Side-chain substitutions in a minibinder against a Bradyrhizobium SRPBCC family protein

The target, an SRPBCC family protein from Bradyrhizobium or possibly one domain of it, had this sequence: MADQSIVHDTFVIERTYPKVAAKVFAAFSETSRKRRWFAESPDHDVEHYSMDFEVGGQESALYRFKKGTPFASIALAYDGRFLDIVADHRIVTASTMTLGDRRISASLVTAELRPKNSRTLLVLTHQAVFFEGADGPKLREAGWRALLDRLEPVV

The starting design, a 63-residue minibinder, had this one: MRSPRELRLLRRIAEAAKRSGDISKENVKRIAREYGMDPSTPRNFMDLMIAVAEVSGIELIFP

The two are predicted to dock like this:
């Protein structure tokens, strides 16, 4: 049996967006907007995306990378559950990532919106355990920084 | 946790796959075996895929 190293990590990302908190919040709460910044990418197809935006609701995505890539035959699955929602202010999500038939991580993500005049400061805190064969905390943080860059044109 | 030697090996495998014009899972695994890396472990497989993505300009995002 392969050595099963577990890694725990927490990172925080801050971003200021040029919209009021309600507009930034809508990019998280509206399924069509969330799909555009959170799930869609030129490097993969989204086979499934759904979101029930309420406490206890599920958010799920199934990705398949483009043909000819090393991941093309292996699905990447995101399964999230909303734990706390405060309109225009805070969203807390627990989630797992699965690569093929193997769970690679479990995480708690807190998105907090702080109004700053006509702009909004987003503070995103990502806490996770990474299982054997996972991407790991460094790549995960880089991925979230890229996602939050993609958020700006959607707000 | 990867030694510098292992990191260089991952890079060499990824570059060989890119030069071959075939970065499919099957071809990456074949090349890894030729270079003496077991591609069947979850750790090696993920690290091979990351290395191939890096040399090929593919963005891997895990939310």
């Amino acid at each position: 049996m392969a050595d099963q190293s577990i890694v725990h990590d927490t990172f925080v990302i801050e971003r200021t967006y040029p919209k009021v908190a309600a507009k930034v919040f809508a990019a998280f709460s509206e399924t069509s907007r969330k799909r555009r910044w959170f799930a869609e990418s030129p490097d993969h197809d989204v086979e499934h995306y759904s979101m029930d935006f309420e406490v206890g609701g599920q958010e799920s995505a199934l990705y398949r990378f483009k043909k000819g890539t090393p991941f093309a035959s292996i699905a990447l699955a995101y399964d999230g559950r909303f734990l706390d929602i405060v309109a225009d202010h805070r969203i807390v999500t627990a989630s797992t990532m699965t690569l093929g038939d193997r769970r690679i991580s479990a995480s708690l993500v807190t998105a907090e919106l702080r109004p700053k005049n006509s702009r909004t400061l987003l503070v995103l805190t990502h806490q996770a355990v990474f299982f054997e064969g996972a991407d790991g905390p460094k790549l995960r943080e880089a991925g979230w920084r890229a996602l939050l860059d993609r958020l700006e044109p959607v707000v | 946790m990867r030694s510098p030697r292992e990191l260089r090996l991952l890079r060499r495998i990824a570059e060989a796959a890119k030069r071959s014009g075939d970065i499919s899972k099957e071809n990456v695994k074949r090349i890894a075996r030729e270079y003496g890396m077991d591609p069947s472990t979850p750790r090696n497989f993920m690290d091979l895929m990351i290395a191939v993505a890096e040399v090929s300009g593919i963005e891997l995002i895990f939310p």

The site combined target strands bearing Phe65, Ile74 and Leu76, helical residues including Phe38, Trp144 and Leu147, and loops around Pro70 and Gly133. The binder met it mainly through its third helix and C-terminal tail. All structures here were computed, and the binding outcomes were predictions drawn from them, not measurements. Each trial made one substitution in the working design, the best so far, and was compared with it.

The first trial was Pro42Val, in the binder's third helix, where proline packed against target Arg102 and Glu132. Predicted affinity decreased, and proline stayed. Valine kept only the Arg102 contact. Its branching close to the backbone may have suited this helical position poorly.

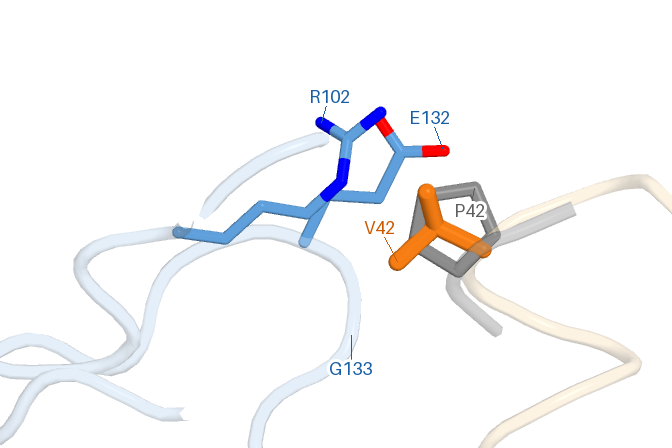
Pro42Val is shown near target Arg102, Glu132 and Gly133, with the old side chain gray, the new one orange and target residues blue. Each close-up shows one of several predicted models, with close polar atoms joined by dashes; the text goes by what most predictions agree on, which may be fewer bonds.

The second trial, Pro42Ala, replaced the same proline, with its contacts to target Arg102 and Glu132. This was predicted to be tolerated, without gain, and was not adopted. Alanine also touched only Arg102, so losing Glu132 could hardly explain valine's result. Alanine's greater ease in a helix was a likelier distinction.

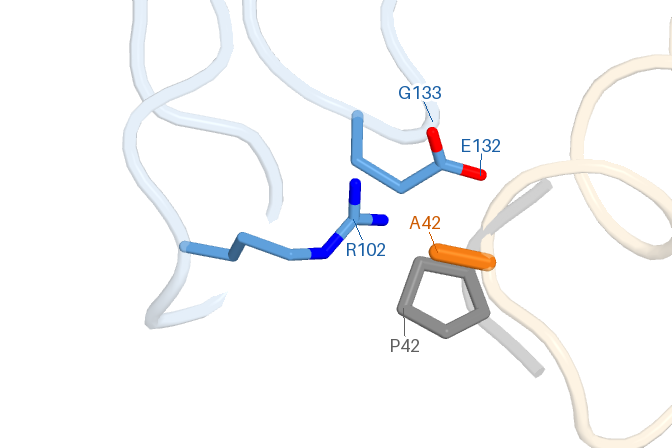
Pro42Ala appears with target Arg102, Glu132 and Gly133.

The third trial, Leu60Gly, moved to the binder's tail, where leucine lay against target Phe65 and Phe71. The variant was expected to be a far weaker binder and was dropped. It could not be placed on the target with confidence, so its contacts were unknown. Glycine presumably gave up hydrophobic packing and loosened the tail.

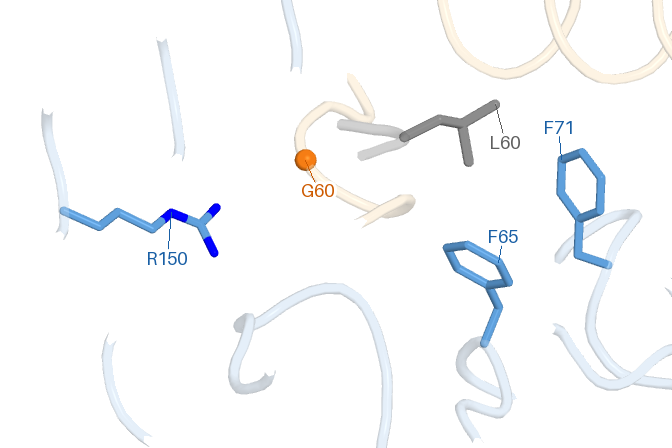
The Leu60Gly variant is laid onto the earlier design's pose, beside target Phe65, Phe71 and Arg150.

The fourth trial, Leu60Ser, put a small polar group in place of that leucine on target Phe65 and Phe71. Predicted binding was again far weaker, and leucine remained. Serine only grazed target Asp43, Ala142, Gly143 and Ala146. Binder Ile61 took up the two phenylalanines, while Ile58 and Glu59 lost target Asp43. Both trials suggested that a sizeable hydrophobic side chain at position 60 held the tail in register.

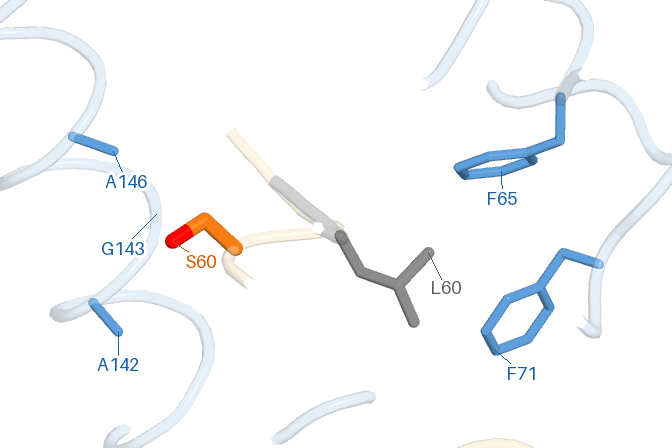
Leu60Ser is drawn with target Phe65, Phe71, Ala142, Gly143 and Ala146.

The fifth trial was Pro63Asn, at the binder's C-terminus. Proline packed on target Phe38, Met97 and Trp144, and its backbone hydrogen-bonded to Arg140. The substitution was predicted to be advantageous and entered the working design. Asparagine retained Phe38 and Trp144, added packing on target Tyr63, and hydrogen-bonded to that tyrosine and the Phe38 backbone. Its own backbone bonded to Trp144, while binder Phe62 lost a bond to target Arg140. The new polar contacts may have helped, as may release from proline's rigid ring.

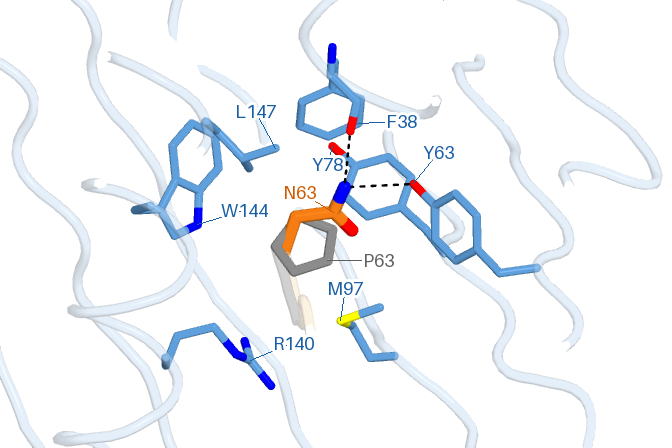
Pro63Asn sits among target Phe38, Tyr63, Tyr78, Met97, Arg140, Trp144 and Leu147.

The sixth trial, Arg43Gln, changed a third-helix residue of the binder that just brushed target Gly133. Predicted affinity was essentially unchanged, so arginine stayed. Glutamine packed on Gly133 and hydrogen-bonded to the backbone of Gly133 and Ala134. At the edge of an interface, such bonds probably do little more than replace bonds to water.

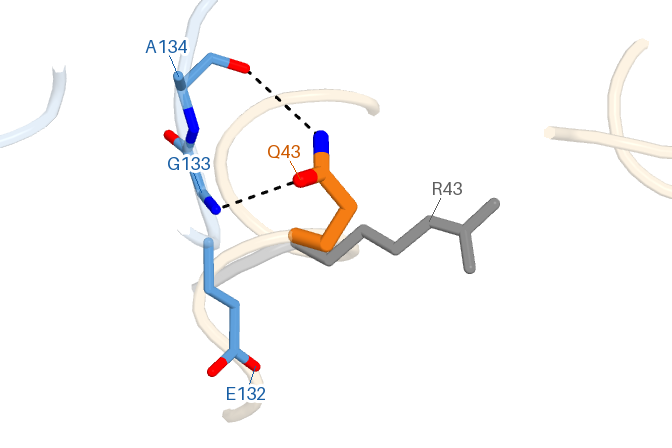
Arg43Gln is shown beside target Glu132, Gly133 and Ala134.

The seventh trial, Arg43Phe, exchanged the same arginine, in faint contact with target Gly133, for an aromatic ring. It was expected to reduce affinity and was set aside. Phenylalanine packed on target Asp3, and binder Val28 lost a contact with target Pro70. A large nonpolar ring seemed poorly matched to an acidic neighbor, although the glutamine variant had lost the Val28 contact without penalty.

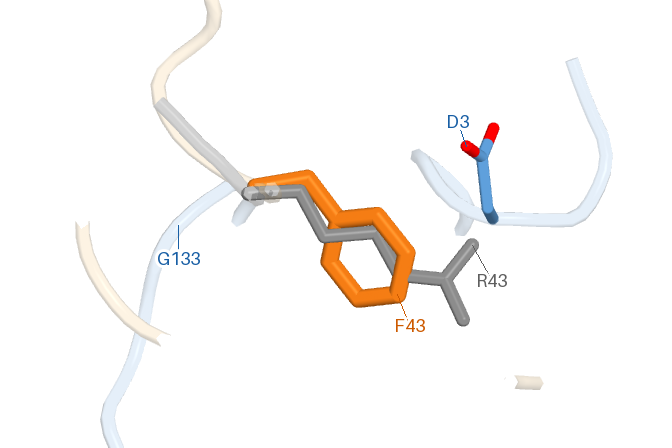
Arg43Phe appears with target Asp3 and Gly133.

The eighth trial was Phe62His, in the binder's tail. Phenylalanine packed against target Leu76, Ile104, Asp135, Leu139 and Arg140. This was predicted to be severely damaging and was not kept. Histidine lay elsewhere, against target Ser41, His44, Tyr63 and Leu147, bonding to the backbone of Phe38 and Ala39. Binder Ile61 moved from target Leu147 to Leu76. The more polar ring apparently abandoned a largely hydrophobic pocket, and the rearranged tail compensated poorly.

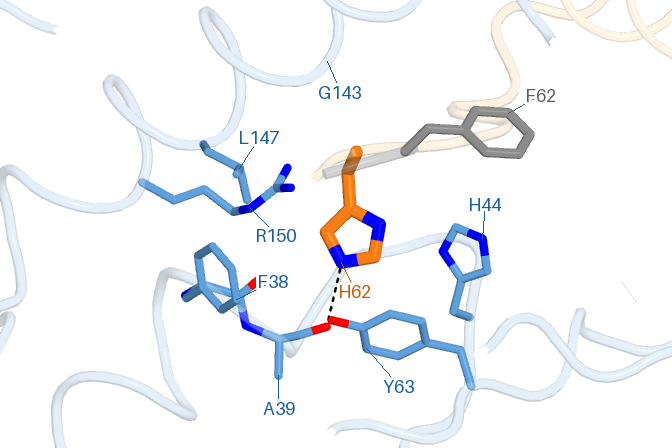
Phe62His is drawn with target Phe38, Ala39, His44, Tyr63, Gly143, Leu147 and Arg150.

The ninth trial, Lys25Phe, turned to the binder's second helix, where lysine packed on target Pro70 and hydrogen-bonded to Ser73. Predicted affinity increased, and Phe25 joined Asn63 in the working design. The ring packed on target Phe71 and Ile74, with a backbone-to-backbone hydrogen bond to Pro70. Binder Phe45 and Met49 both gained target Leu99, and Met49 also reached Ile74. Replacing a flexible charged chain with a ring probably consolidated a hydrophobic cluster, outweighing small losses at target Thr69 and Pro70.

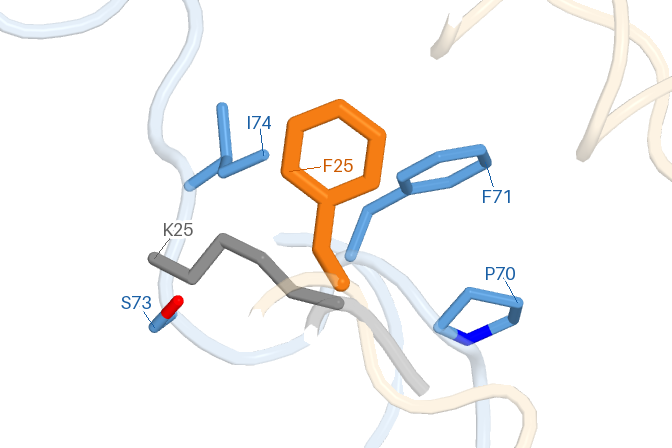
Lys25Phe is shown against target Pro70, Phe71, Ser73 and Ile74.

The tenth trial, Phe62Asn, revisited the binder ring that lay on target Leu76, Ile104, Asp135, Leu139 and Arg140. Predicted binding was about the same, and phenylalanine was retained. Asparagine packed on target Gly143 and Leu147, bonding to the backbone of Gly143 and Trp144. Meanwhile binder Ile61 swung onto target Leu76, Met97 and Asp135. The neighbors had roughly traded places, which may have refilled the pocket more fully than with histidine. Phe25 was now present too, however, so the two trials were not strictly comparable.

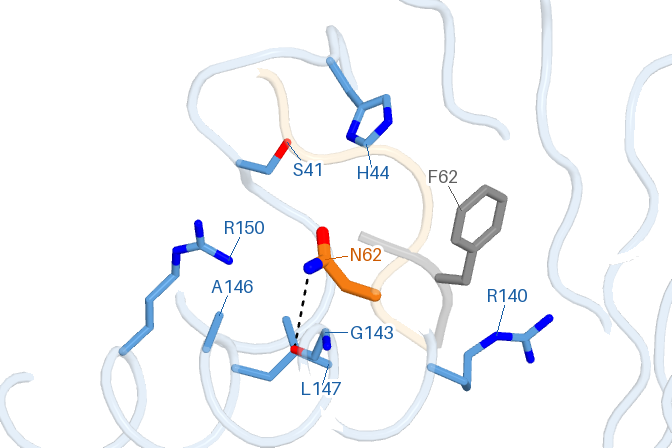
Phe62Asn appears among target Ser41, His44, Arg140, Gly143, Ala146, Leu147 and Arg150.

The eleventh trial was Arg43Val, where the binder's arginine now skimmed target Glu132 and Gly133. It was predicted to be tolerated, and the working design stood. Valine made only marginal contact with Gly133, suggesting that the arginine's charge contributed little.

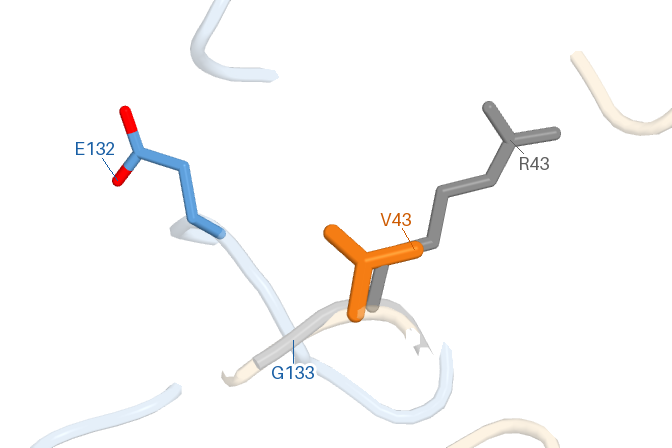
Arg43Val is drawn near target Glu132 and Gly133.

The twelfth trial, Ala53Tyr, enlarged a residue in the binder's third helix that rested on target Phe71. The variant was expected to be a weaker binder, so alanine stayed. Tyrosine packed on target Thr69, Pro70 and Phe71 and hydrogen-bonded to Thr69. But binder Phe25 lost its Pro70 bond and Phe71 packing, and Met49 lost target Ile74. The added bulk probably disrupted a cluster worth more than the new contacts.

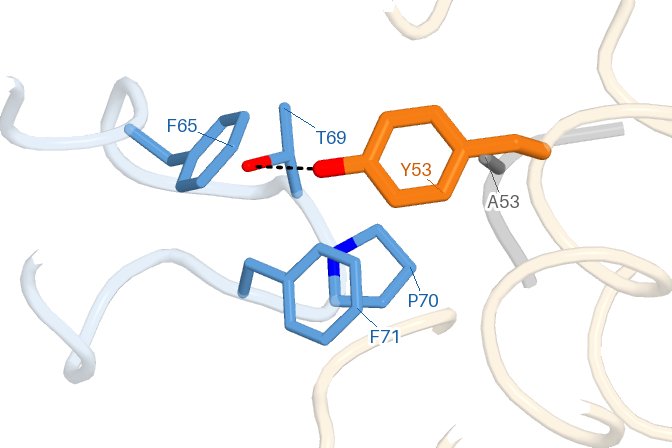
Ala53Tyr is shown with target Phe65, Thr69, Pro70 and Phe71.

The thirteenth trial, Asn63Val, replaced the binder's terminal asparagine, which packed on and hydrogen-bonded to target Phe38, Tyr63 and Trp144. Predicted affinity held steady, and asparagine remained. Valine packed on target Phe38, Tyr78, Met97 and Trp144, and the backbone of binder residues 62 and 63 again bonded to target Arg140. Asparagine's side-chain bonds thus appeared replaceable by nonpolar packing, and its earlier advantage may have owed much to removing proline.

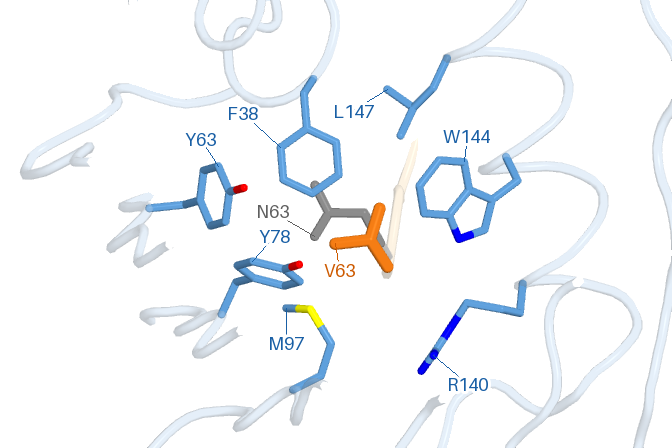
Asn63Val sits among target Phe38, Tyr63, Tyr78, Met97, Arg140, Trp144 and Leu147.

The fourteenth trial was Val52Ile, in the binder's third helix, where valine touched target Pro70 and Phe71. The substitution was predicted to be neutral and was not carried forward. Isoleucine touched the same pair, apparently fitting in its extra carbon while preserving valine's branching.

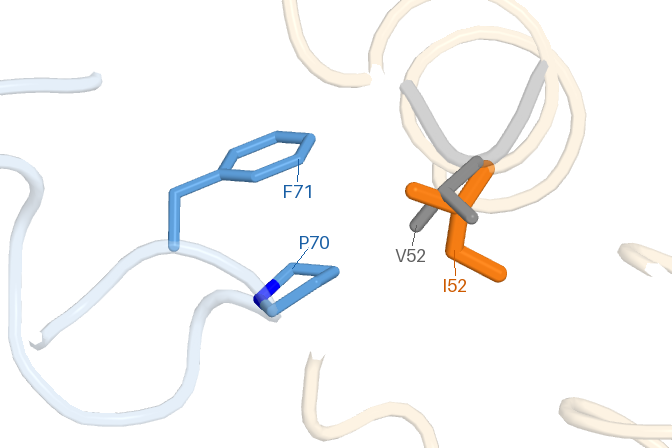
Val52Ile appears against target Pro70 and Phe71.

The fifteenth trial, Val52Leu, tried another shape in place of that valine on target Pro70 and Phe71. Predicted binding was weaker, and valine stayed. Leucine kept both contacts, but binder Phe25 lost target Phe71, as it had with Tyr53. Branching farther from the backbone may have crowded that pairing of rings.

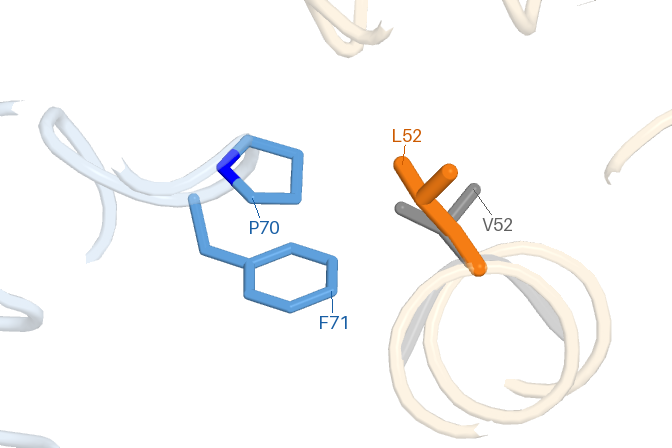
Val52Leu is drawn against target Pro70 and Phe71.

The sixteenth trial repeated Arg43Gln, now with Phe25 present and the binder's arginine lightly touching target Glu132 and Gly133. Once more predicted affinity hardly moved, and arginine was kept. Glutamine hydrogen-bonded to the Gly133 backbone, again probably too peripheral a contact to matter.

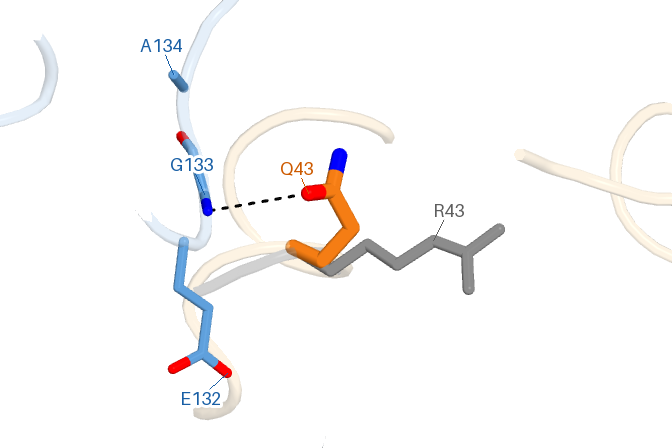
Arg43Gln is shown with target Glu132, Gly133 and Ala134.

The best design overall carried Lys25Phe and Pro63Asn. It had a confidently modeled interface and was expected to be a far stronger binder than the starting design. Its sequence was: MRSPRELRLLRRIAEAAKRSGDISFENVKRIAREYGMDPSTPRNFMDLMIAVAEVSGIELIFN

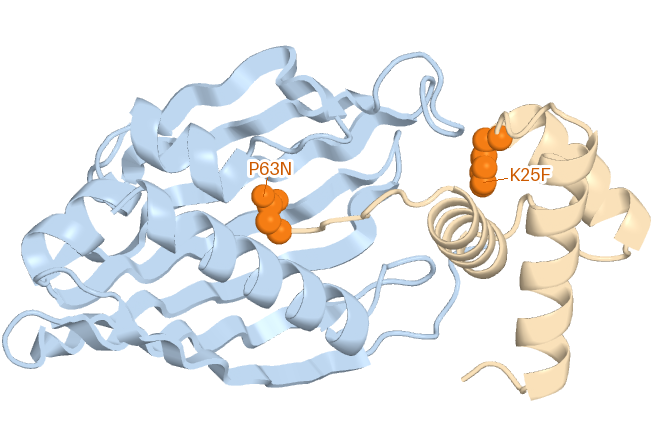
The whole final complex is shown with the target pale blue, the binder pale orange and the side chains that differ from the start as orange spheres.

The predictions favored a close-fitting hydrophobic surface around target Pro70, Phe71, Ile74 and Phe65. On the binder, that meant an aromatic ring at 25, leucine at 60, valine or isoleucine at 52 and a small residue at 53, alongside the untested Phe45 and Met49. In the tail, they favored a hydrophobic occupant for the target's Leu76 pocket, either Phe62 or, beside Asn62, a shifted Ile61. Position 63 suited asparagine or valine against target Phe38 and Trp144, while 42 accepted proline or alanine, and 43 arginine, glutamine or valine.

The predictions argued most strongly against glycine or serine at 60 and histidine at 62, and also against valine at 42, phenylalanine at 43, and bulk at 52 or 53 that parted binder Phe25 from target Phe71. Across these models, an added hydrogen bond was no reliable gain, least of all when it cost existing hydrophobic packing.